Scientist: The target is the ribosomal RNA adenine methylase transferase N-terminal domain-containing protein from Actinomycetes, and the binder is a nanobody. Residues are numbered straight along each chain.
Target sequence: MLPHARTGVHVLSAHAVIRRLIRSSGVGPDDLVIDFGAGPGTITAPLAATGARVLAVERDVAFVHRLTRRFADQPLVKVVHADLRTVPLPGRDFSVVANIPFALSTVLLRRLLNRRRRSLAAADLVVEWGFAQRIVAARTPETAKWSEKYELRVAGRIRRTDFRPVPRVDSAHLVIRRRGRE
Starting binder sequence: QVQLQESGGGLVQAGGSLKLSCTASGLDIDDYDMGWFRQIARKKREFVASITFDEGYTNYLDSVKGRFIISRDDAKNTLYLQMNSLKPEDTAVYYCAAGDLLFFFTGWGEDIYWGQGTQVTVSS

Here is the predicted structure of the unmutated complex.
Amino acid sequence: MLPHARTGVHVLSAHAVIRRLIRSSGVGPDDLVIDFGAGPGTITAPLAATGARVLAVERDVAFVHRLTRRFADQPLVKVVHADLRTVPLPGRDFSVVANIPFALSTVLLRRLLNRRRRSLAAADLVVEWGFAQRIVAARTPETAKWSEKYELRVAGRIRRTDFRPVPRVDSAHLVIRRRGRE
Amino acid sequence: QVQLQESGGGLVQAGGSLKLSCTASGLDIDDYDMGWFRQIARKKREFVASITFDEGYTNYLDSVKGRFIISRDDAKNTLYLQMNSLKPEDTAVYYCAAGDLLFFFTGWGEDIYWGQGTQVTVSS
Repeated sequence: MLPHARTGVHVLSAHAVIRRLIRSSGVGPDDLVIDFGAGPGTITAPLAATGARVLAVERDVAFVHRLTRRFADQPLVKVVHADLRTVPLPGRDFSVVANIPFALSTVLLRRLLNRRRRSLAAADLVVEWGFAQRIVAARTPETAKWSEKYELRVAGRIRRTDFRPVPRVDSAHLVIRRRGRE
Repeated sequence: QVQLQESGGGLVQAGGSLKLSCTASGLDIDDYDMGWFRQIARKKREFVASITFDEGYTNYLDSVKGRFIISRDDAKNTLYLQMNSLKPEDTAVYYCAAGDLLFFFTGWGEDIYWGQGTQVTVSS
């Protein structure tokens, strides 16, 4: 029995795509980065290699155990058993690099982008292609307000065959960058 | 200087209720996640409840869920913990906290302000 869920969890299998996400994020030794929905640690591991402090947030107990074992000897990686819908977010500056269940994309973006304290410095997210297009189009009051505070763009298309199991649609590399406060 | 001051502790019979308060000075709590932690003598401090500042999302230790209610009154700069159906196991010093509470769980314990604590004693 595989621990891998059938309900909207698709693990990125293409190493070139993972490397592009990490490179795009620009995280390094002075940074705090969160991997929401860390799963087996596919994104967590290359984030750790940057020297950043990495919080691997995962709700599923089986994945939490796997992550804890995998990263036991890496003091800059901490596994947090928590629900991304409600977990407290840092007040200090942080970045996000994550491939989350697609059903959670709206709730995560609202949590990250609607805060009065704009501590999100950067995000590199894997979301559904159509969702990303709607977000960057900024045609609703909410997304227009986000675009005032954050630069939002699609950095690339990710083919559904780059995941296991294969999702129903292609994904996007959604890039979010905090605009200057002045 | 930041200060968090707890009140409302005391002695109560099992099954009873207490309401803890935490009043802040030197910071504005509507900019911070807030939480309650507790420490049983000679043990590590443990998380009890938290409430996020913008969203108002609450999280609870499993053993207190349904019995404890965290709330905040940002206008009074005060955090509350309503504790119902108290058990002897709830006996502890209760601490108010403000800040990046996620870091309590990681052991990267910077950026958290702590109160002085208030004793809650639940007699059997």
Structures and effects on binding alike are calculated from models here; nothing has been measured in a laboratory. The first step puts leucine in place of Phe103, in the binder's CDR3. Phe103 packs against the target's Leu32 and Arg92. What does the mutation do?

Colleague: It is predicted to bind better, so Leu103 is carried forward. Leu103 keeps both of those contacts. Nearby, the binder's Leu102 now reaches the target's Pro88, and Trp108 reaches Leu32 and Val54. The binder's Glu110 loses its salt bridges with Arg53 and Arg92, so the gain has a price. A smaller, still greasy side chain probably lets the neighbouring residues settle more closely on this nonpolar surface.

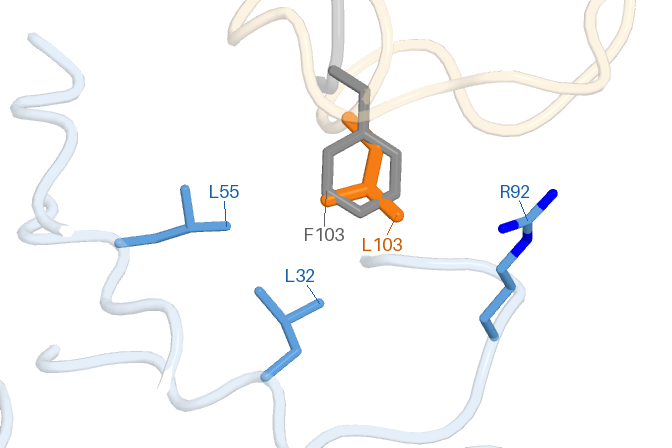
Leucine (orange) in place of the binder's Phe103 (gray), with the target's Leu32, Leu55 and Arg92 in blue. Only one of the repeated predictions is pictured each time, with dashes for its possible hydrogen bonds; the text goes by what most predictions agree on, which may be fewer bonds.

Scientist: The next step makes two mutations in CDR3 together: tryptophan in place of Leu102, and aspartate in place of Glu110. In the parent sequence, Leu102 lies on the target's Leu55, Val80, Pro88 and Pro90, while Glu110 has only a marginal contact with Arg92.

Colleague: Predicted affinity rises again, and both mutations join the parent sequence. Trp102 keeps all of Leu102's contacts and adds Val87 and Leu89. Asp110 now packs against Arg92. There are losses too: Asn59 gives up a hydrogen bond to the backbone of Thr86, and Thr106 leaves Leu55. The broad aromatic ring plausibly covers more of the nonpolar patch, but the pair is judged together, so neither mutation can claim the gain from this step alone.

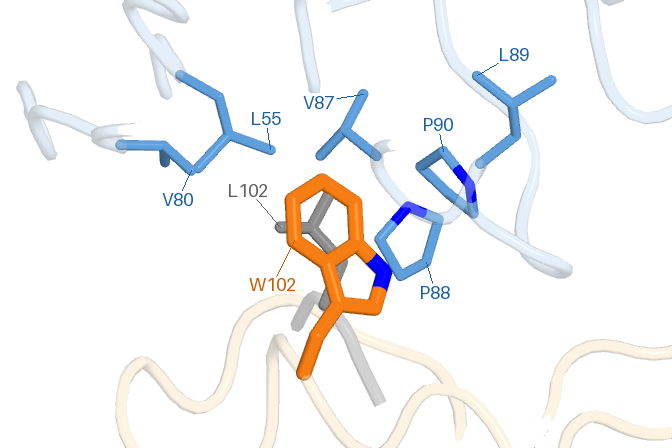
Tryptophan in place of the binder's Leu102, with the target's Leu55, Val80, Val87, Pro88, Leu89 and Pro90.

Scientist: Now CDR2, with alanine in place of Tyr57. The tyrosine packs against Thr86, in a loop of the target.

Colleague: This one is predicted to bind worse, and the parent sequence stays as it is. Ala57 has no lasting contact with the target. The binder's Asp54 also shifts, trading its hydrogen bond to the backbone of Arg116 for a salt bridge with Arg115. Alanine is probably just too small to replace the surface that tyrosine covers.

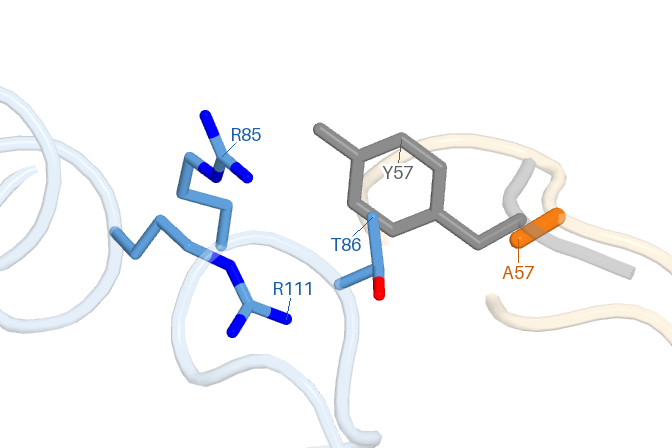
Alanine in place of the binder's Tyr57, with the target's Arg85, Thr86 and Arg111.

Scientist: Back in CDR3, the mutation is asparagine in place of Asp100. The aspartate packs on the target's Pro90, and its side chain hydrogen-bonds to the backbone of Gly91 and Arg92. Asparagine is nearly the same size but has no charge.

Colleague: Predicted affinity falls by a large margin, and Asp100 stays. The model can't place Asn100 with any certainty, so its contacts can't be read. The likely reason is the missing negative charge, which suits hydrogen bonding to the target's backbone here and sits close to the positive Arg92.

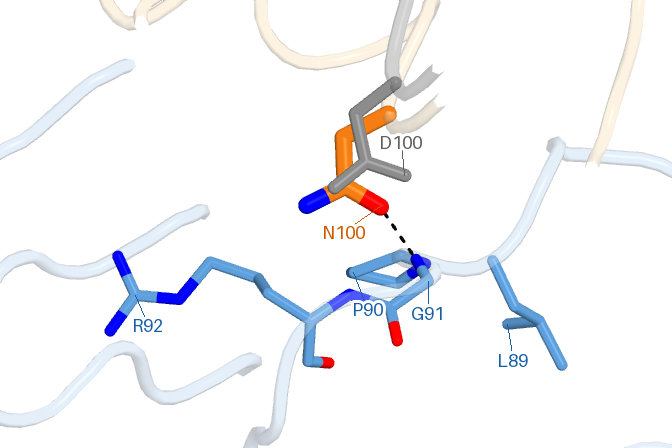
Asparagine in place of the binder's Asp100, with the target's Leu89, Pro90, Gly91 and Arg92.

Scientist: The following step again pairs two mutations: serine in place of Asp30 in CDR1, and leucine in place of Trp102 in CDR3. Asp30 makes a backbone hydrogen bond and a salt bridge to Arg116. Trp102 covers Leu55, Val80 and the run from Val87 to Pro90.

Colleague: The pair is predicted to bind worse than the parent sequence, so neither is kept. Ser30 retains the backbone hydrogen bond but not the salt bridge. Leu102 loses Val87 and Leu89, and Trp108 loses Val77. Lost charge and lost nonpolar cover could both contribute, and this step can't separate them.

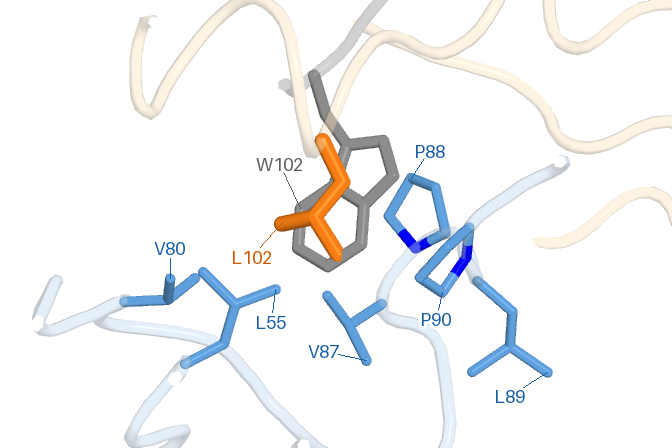
Leucine in place of the binder's Trp102, with the target's Leu55, Val80, Val87, Pro88, Leu89 and Pro90.

Scientist: Position 102 comes up again, this time alone, with methionine in place of Trp102. Methionine is long and flexible but not aromatic.

Colleague: It, too, is predicted to bind worse. Met102 holds on to Leu55, Pro88 and Pro90 but misses Val80, Val87 and Leu89. Trp108 also loses Val77 and its backbone hydrogen bond to Arg92. Methionine is nonpolar enough, so the shortfall probably lies in the smaller surface it offers.

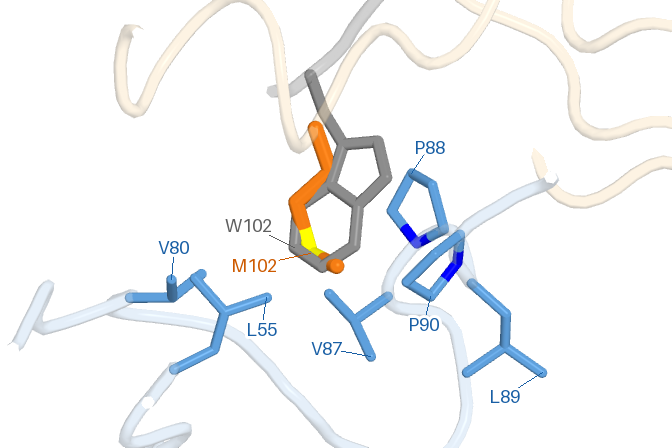
Methionine in place of the binder's Trp102, with the target's Leu55, Val80, Val87, Pro88, Leu89 and Pro90.

Scientist: Next door, the mutation is threonine in place of Leu101. This leucine has no steady contact with the target in the parent sequence.

Colleague: Even so, the predicted loss of affinity is large, and Leu101 remains. Thr101 actually gains a contact, with Pro88, so the listed contacts don't explain the result. Perhaps the nonpolar leucine supports the binder's own loop, though that is only a guess.

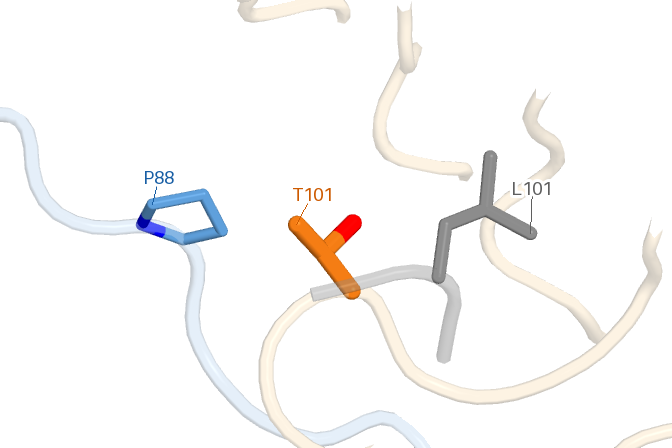
Threonine in place of the binder's Leu101, with the target's Pro88.

Scientist: Further along CDR3, tyrosine takes the place of Thr106, which only grazes the target's Lys78. Does a larger aromatic residue help?

Colleague: No, the mutation is predicted to bind worse. Tyr106 does pack on Leu55, Lys78 and Val80. Meanwhile Trp102 loses Leu89, Leu103 loses Pro90 and Trp108 loses Val77. The bulky side chain probably crowds its neighbours, so its own contacts come at their expense.

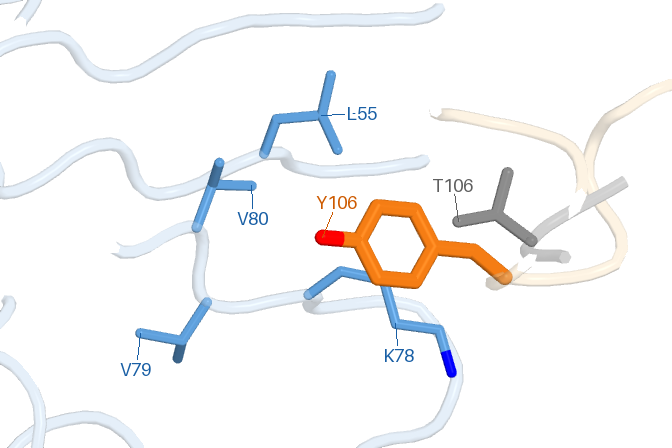
Tyrosine in place of the binder's Thr106, with the target's Leu55, Lys78, Val79 and Val80.

Scientist: Then comes glutamine in place of Trp108. In the parent sequence this CDR3 tryptophan lies across Leu32, Arg53, Leu55, Leu76, Val77 and Lys78, and its backbone hydrogen-bonds to Arg92.

Colleague: The predicted affinity drops sharply, and Trp108 stays. Gln108 has no reliable modelled position, so there are no new contacts to describe. A polar, non-aromatic side chain is likely a poor substitute on a surface with so many nonpolar residues.

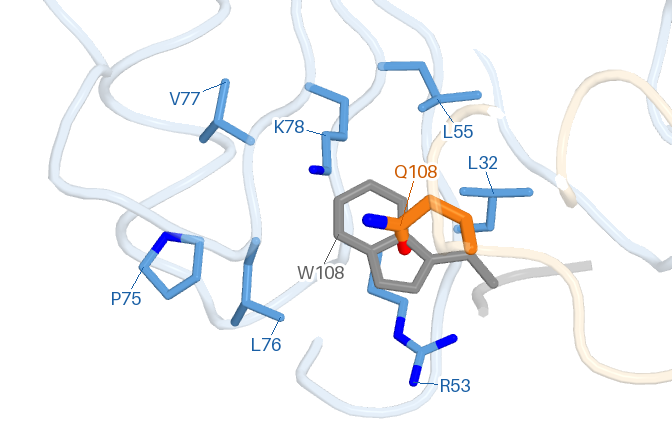
Glutamine in place of the binder's Trp108, with the target's Leu32, Arg53, Leu55, Pro75, Leu76, Val77 and Lys78.

Scientist: In CDR2, leucine replaces Thr52, which packs on Pro88. Leucine is greasier, and so is proline.

Colleague: Yet the mutant is predicted to bind far worse, and it is dropped. Leu52 still touches Pro88, but Trp102 loses Val80, Val87 and Leu89. The larger side chain may be displacing the tryptophan, which also lies on Pro88.

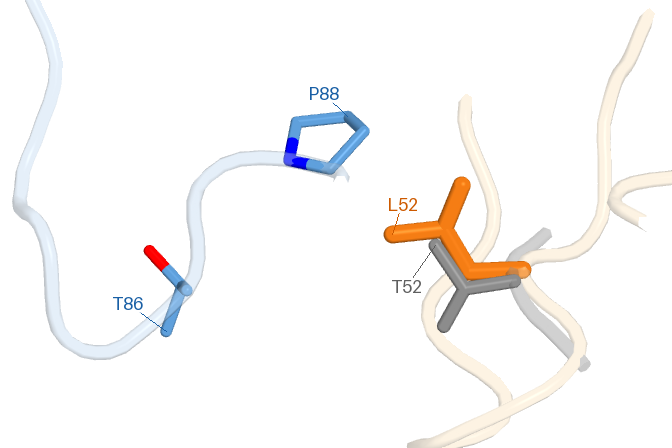
Leucine in place of the binder's Thr52, with the target's Thr86 and Pro88.

Scientist: Now valine in place of Asp30 in CDR1. That removes the charge behind the salt bridge with Arg116.

Colleague: Predicted affinity is essentially unchanged, and the parent sequence keeps Asp30. Val30 loses both the salt bridge and the backbone hydrogen bond, but packs against Arg116 instead. Nonpolar contact with the long arginine side chain may roughly offset the lost polar contacts.

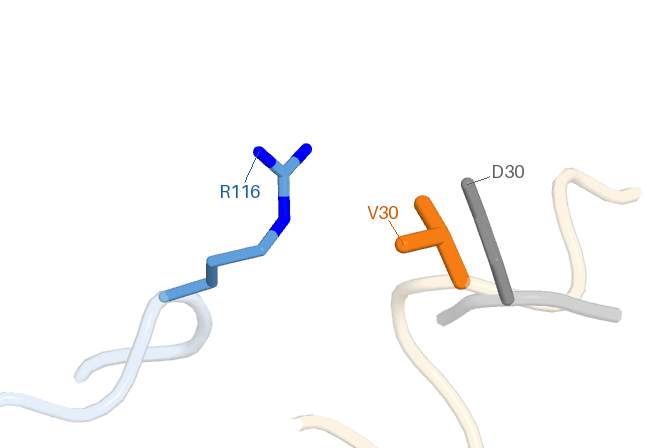
Valine in place of the binder's Asp30, with the target's Arg116.

Scientist: This step tests leucine in place of Trp102 by itself, without the serine at position 30. The tryptophan's contacts are as before.

Colleague: On its own, the mutation is still predicted to bind worse. Leu102 again lacks Val87 and Leu89, and Trp108 again loses Val77. So tryptophan is favoured over leucine here, at least with Leu103 and Asp110 in place, and smaller nonpolar cover is the likely reason. What serine at position 30 added to the earlier loss remains unknown.

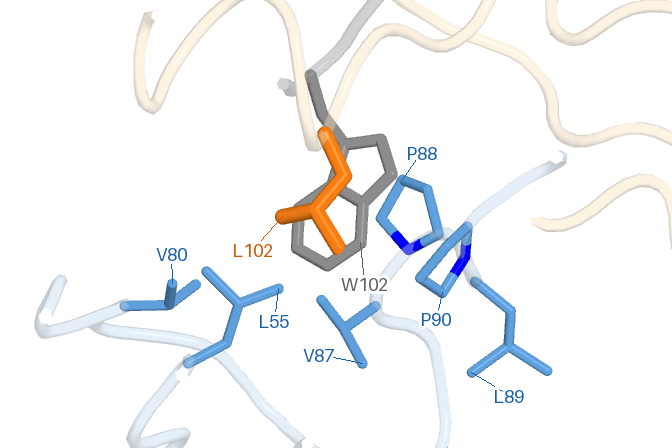
Leucine alone in place of the binder's Trp102, with the target's Leu55, Val80, Val87, Pro88, Leu89 and Pro90.

Scientist: Back to CDR1, with threonine in place of Asp33. The aspartate makes only slight contact with the target's Pro88 and Leu89.

Colleague: Threonine is predicted to bind worse, so Asp33 is retained. Thr33 has no steady contact. Trp102 loses Leu89, and Asp54 swaps its hydrogen bond to the backbone of Arg116 for a salt bridge with Arg115. Asp33 touches so little that its value may be indirect, but the contacts don't settle why.

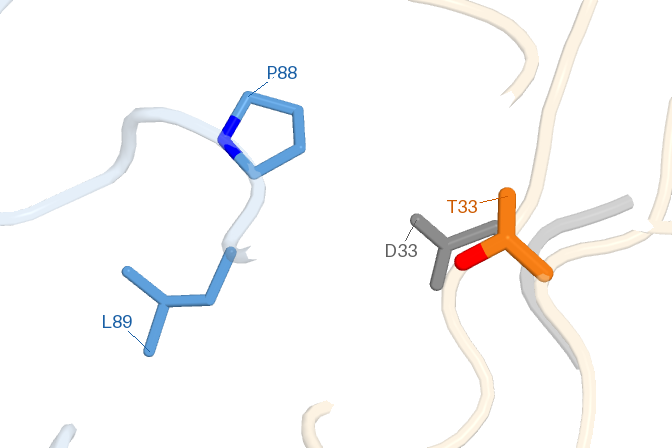
Threonine in place of the binder's Asp33, with the target's Pro88 and Leu89.

Scientist: Two mutations come together here: glycine in place of Asp30, and aspartate in place of Glu55 in CDR2. Asp30 bonds to Arg116 as described, and Glu55 forms a salt bridge with Arg111, on a helix of the target.

Colleague: The double mutant is predicted to bind far worse, and both mutations are left out. Gly30 scarcely meets Arg116, although the binder's Asp28 picks up a salt bridge there. Asp55 keeps the one with Arg111. Leu103 loses Pro90 and Asp110 no longer packs on Arg92. Aspartate's shorter side chain may hold Arg111 less well, but glycine could be at fault too, and nothing here separates them.

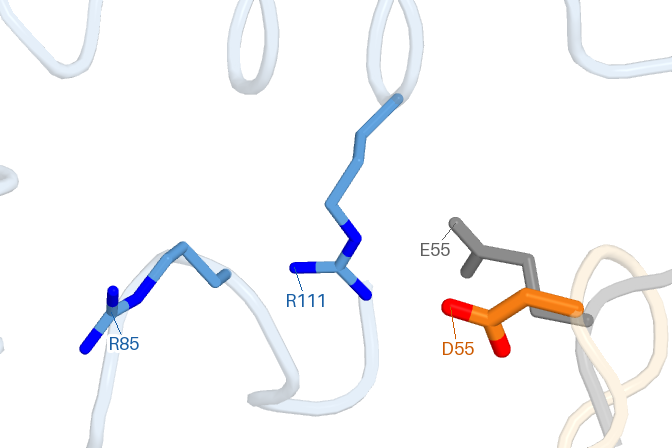
Aspartate in place of the binder's Glu55, with the target's Arg85 and Arg111.

Scientist: Position 106 returns, with lysine in place of Thr106, which barely meets Lys78.

Colleague: Predicted affinity falls, and threonine stays. Lys106 packs on Lys78 and makes a backbone hydrogen bond to it, but Trp102 loses Leu89, while Trp108 loses Val77 and its backbone hydrogen bond to Arg92. Placing one positive charge beside another is the probable drawback.

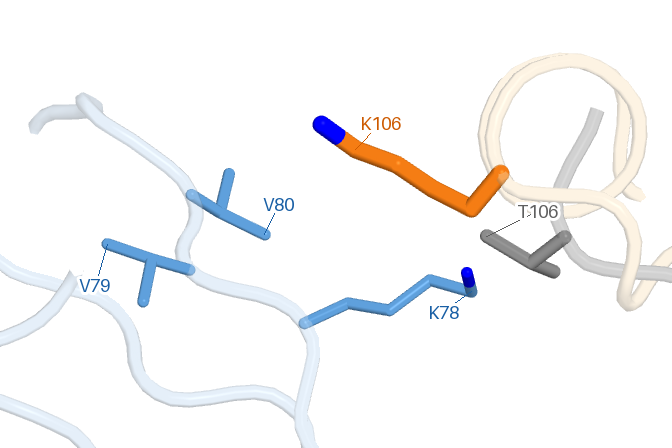
Lysine in place of the binder's Thr106, with the target's Lys78, Val79 and Val80.

Scientist: In CDR1, glutamine takes the place of Tyr32, which has a slight contact with Arg117.

Colleague: That is predicted to bind worse. Gln32 touches Arg117 just as lightly, but the neighbouring Asp31 loses its salt bridge with Arg116. Losing the aromatic ring may unsettle this loop, though the contacts show only the result.

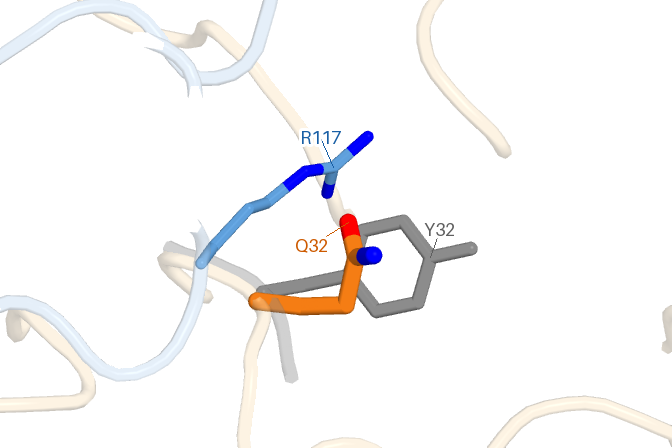
Glutamine in place of the binder's Tyr32, with the target's Arg117.

Scientist: Asp31 itself is next, replaced by leucine. It forms a salt bridge with Arg116 in the parent sequence, so the mutation gives up a charge facing an arginine.

Colleague: Even without that charge, it is predicted to bind better, and Leu31 enters the parent sequence. Leu31 packs on Arg116 and makes a backbone hydrogen bond to Arg117. Asp54 now forms a salt bridge with Arg116, in place of its hydrogen bond to that residue's backbone. With Asp30 and Asp54 still answering the arginine's charge, nonpolar contact may be worth more at position 31.

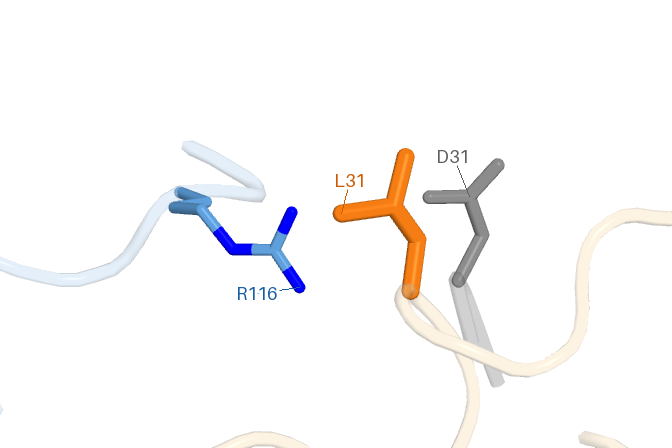
Leucine in place of the binder's Asp31, with the target's Arg116.

Scientist: On that new parent sequence, two mutations are combined: glutamine in place of Tyr32, and aspartate in place of Phe53 in CDR2. Tyr32 now packs on Arg117, and Phe53 packs on Arg115 and Arg117.

Colleague: Together they are predicted to bind worse, so neither is adopted. Asp53 gains a salt bridge with Arg115, but Gln32 only brushes Arg117. Asp30 loses its backbone hydrogen bond to Arg116, and Asp54 loses its salt bridge there. The new charge apparently doesn't make up for two lost aromatic side chains, and the share of each is unclear.

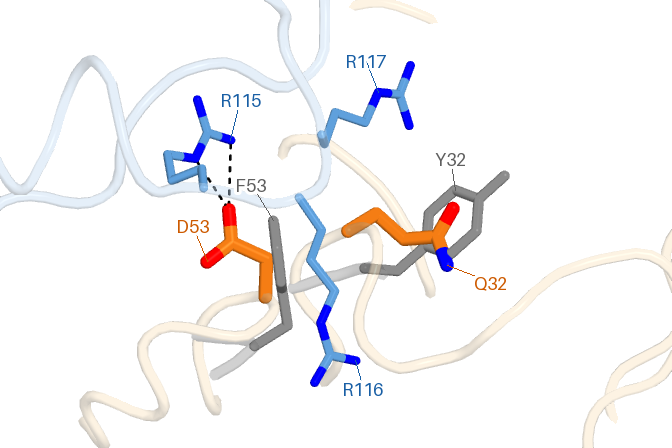
Glutamine in place of the binder's Tyr32 and aspartate in place of Phe53, with the target's Arg115, Arg116 and Arg117.

Scientist: Which sequence stands as the best at the end?

Colleague: The parent sequence from before that step, with Leu31, Trp102, Leu103 and Asp110. It is predicted to bind far better than the starting design.
Final binder sequence: QVQLQESGGGLVQAGGSLKLSCTASGLDIDLYDMGWFRQIARKKREFVASITFDEGYTNYLDSVKGRFIISRDDAKNTLYLQMNSLKPEDTAVYYCAAGDLWLFFTGWGDDIYWGQGTQVTVSS

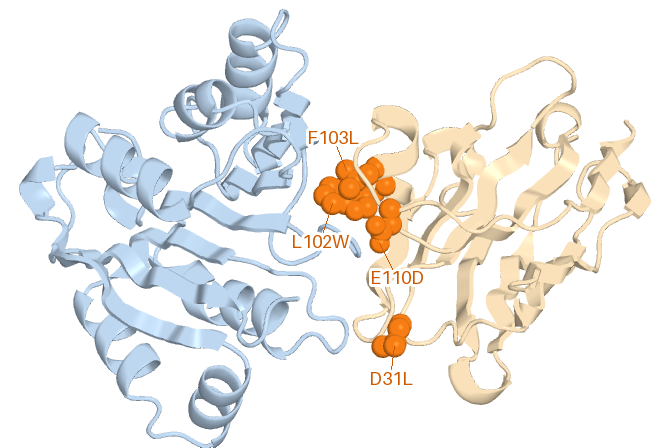
The whole final complex, with the target in pale blue, the binder in pale orange and the side chains that differ from the start as orange spheres.

Scientist: So what does this target want from a binder?

Colleague: The predictions favour broad nonpolar cover at its centre, ringed by well-placed negative charge. In CDR3, Trp102 and Trp108 carry the middle, over the target's Leu55, the strand around Val77 to Val80 and, for Trp102, the proline-containing loop. Leucine and methionine both do worse at 102, and glutamine does far worse at 108. Leucine is preferred to phenylalanine at 103.

Scientist: And the charges?

Colleague: Asp100 matters greatly, since even asparagine is heavily penalised. Glu55 pairs with Arg111 and is best left alone, though its shorter replacement was only tried alongside glycine at 30. Asp110 arrived together with Trp102, so its own value is unproven. Charge isn't needed everywhere: leucine beats aspartate at 31, and valine matches it at 30.

Scientist: What should a designer avoid?

Colleague: Adding bulk or positive charge beside the tryptophans. Leucine at 52 is far worse, and both tyrosine and lysine at 106 are worse, even though each keeps or gains contacts of its own. The predictions also favour keeping the aromatic rings at 57 and 32, and probably at 53, where aspartate was tried only together with the change at 32. Leu101 and Asp33 deserve to stay as well, despite touching the target little or not at all. A new contact is worth having only if the neighbours keep theirs.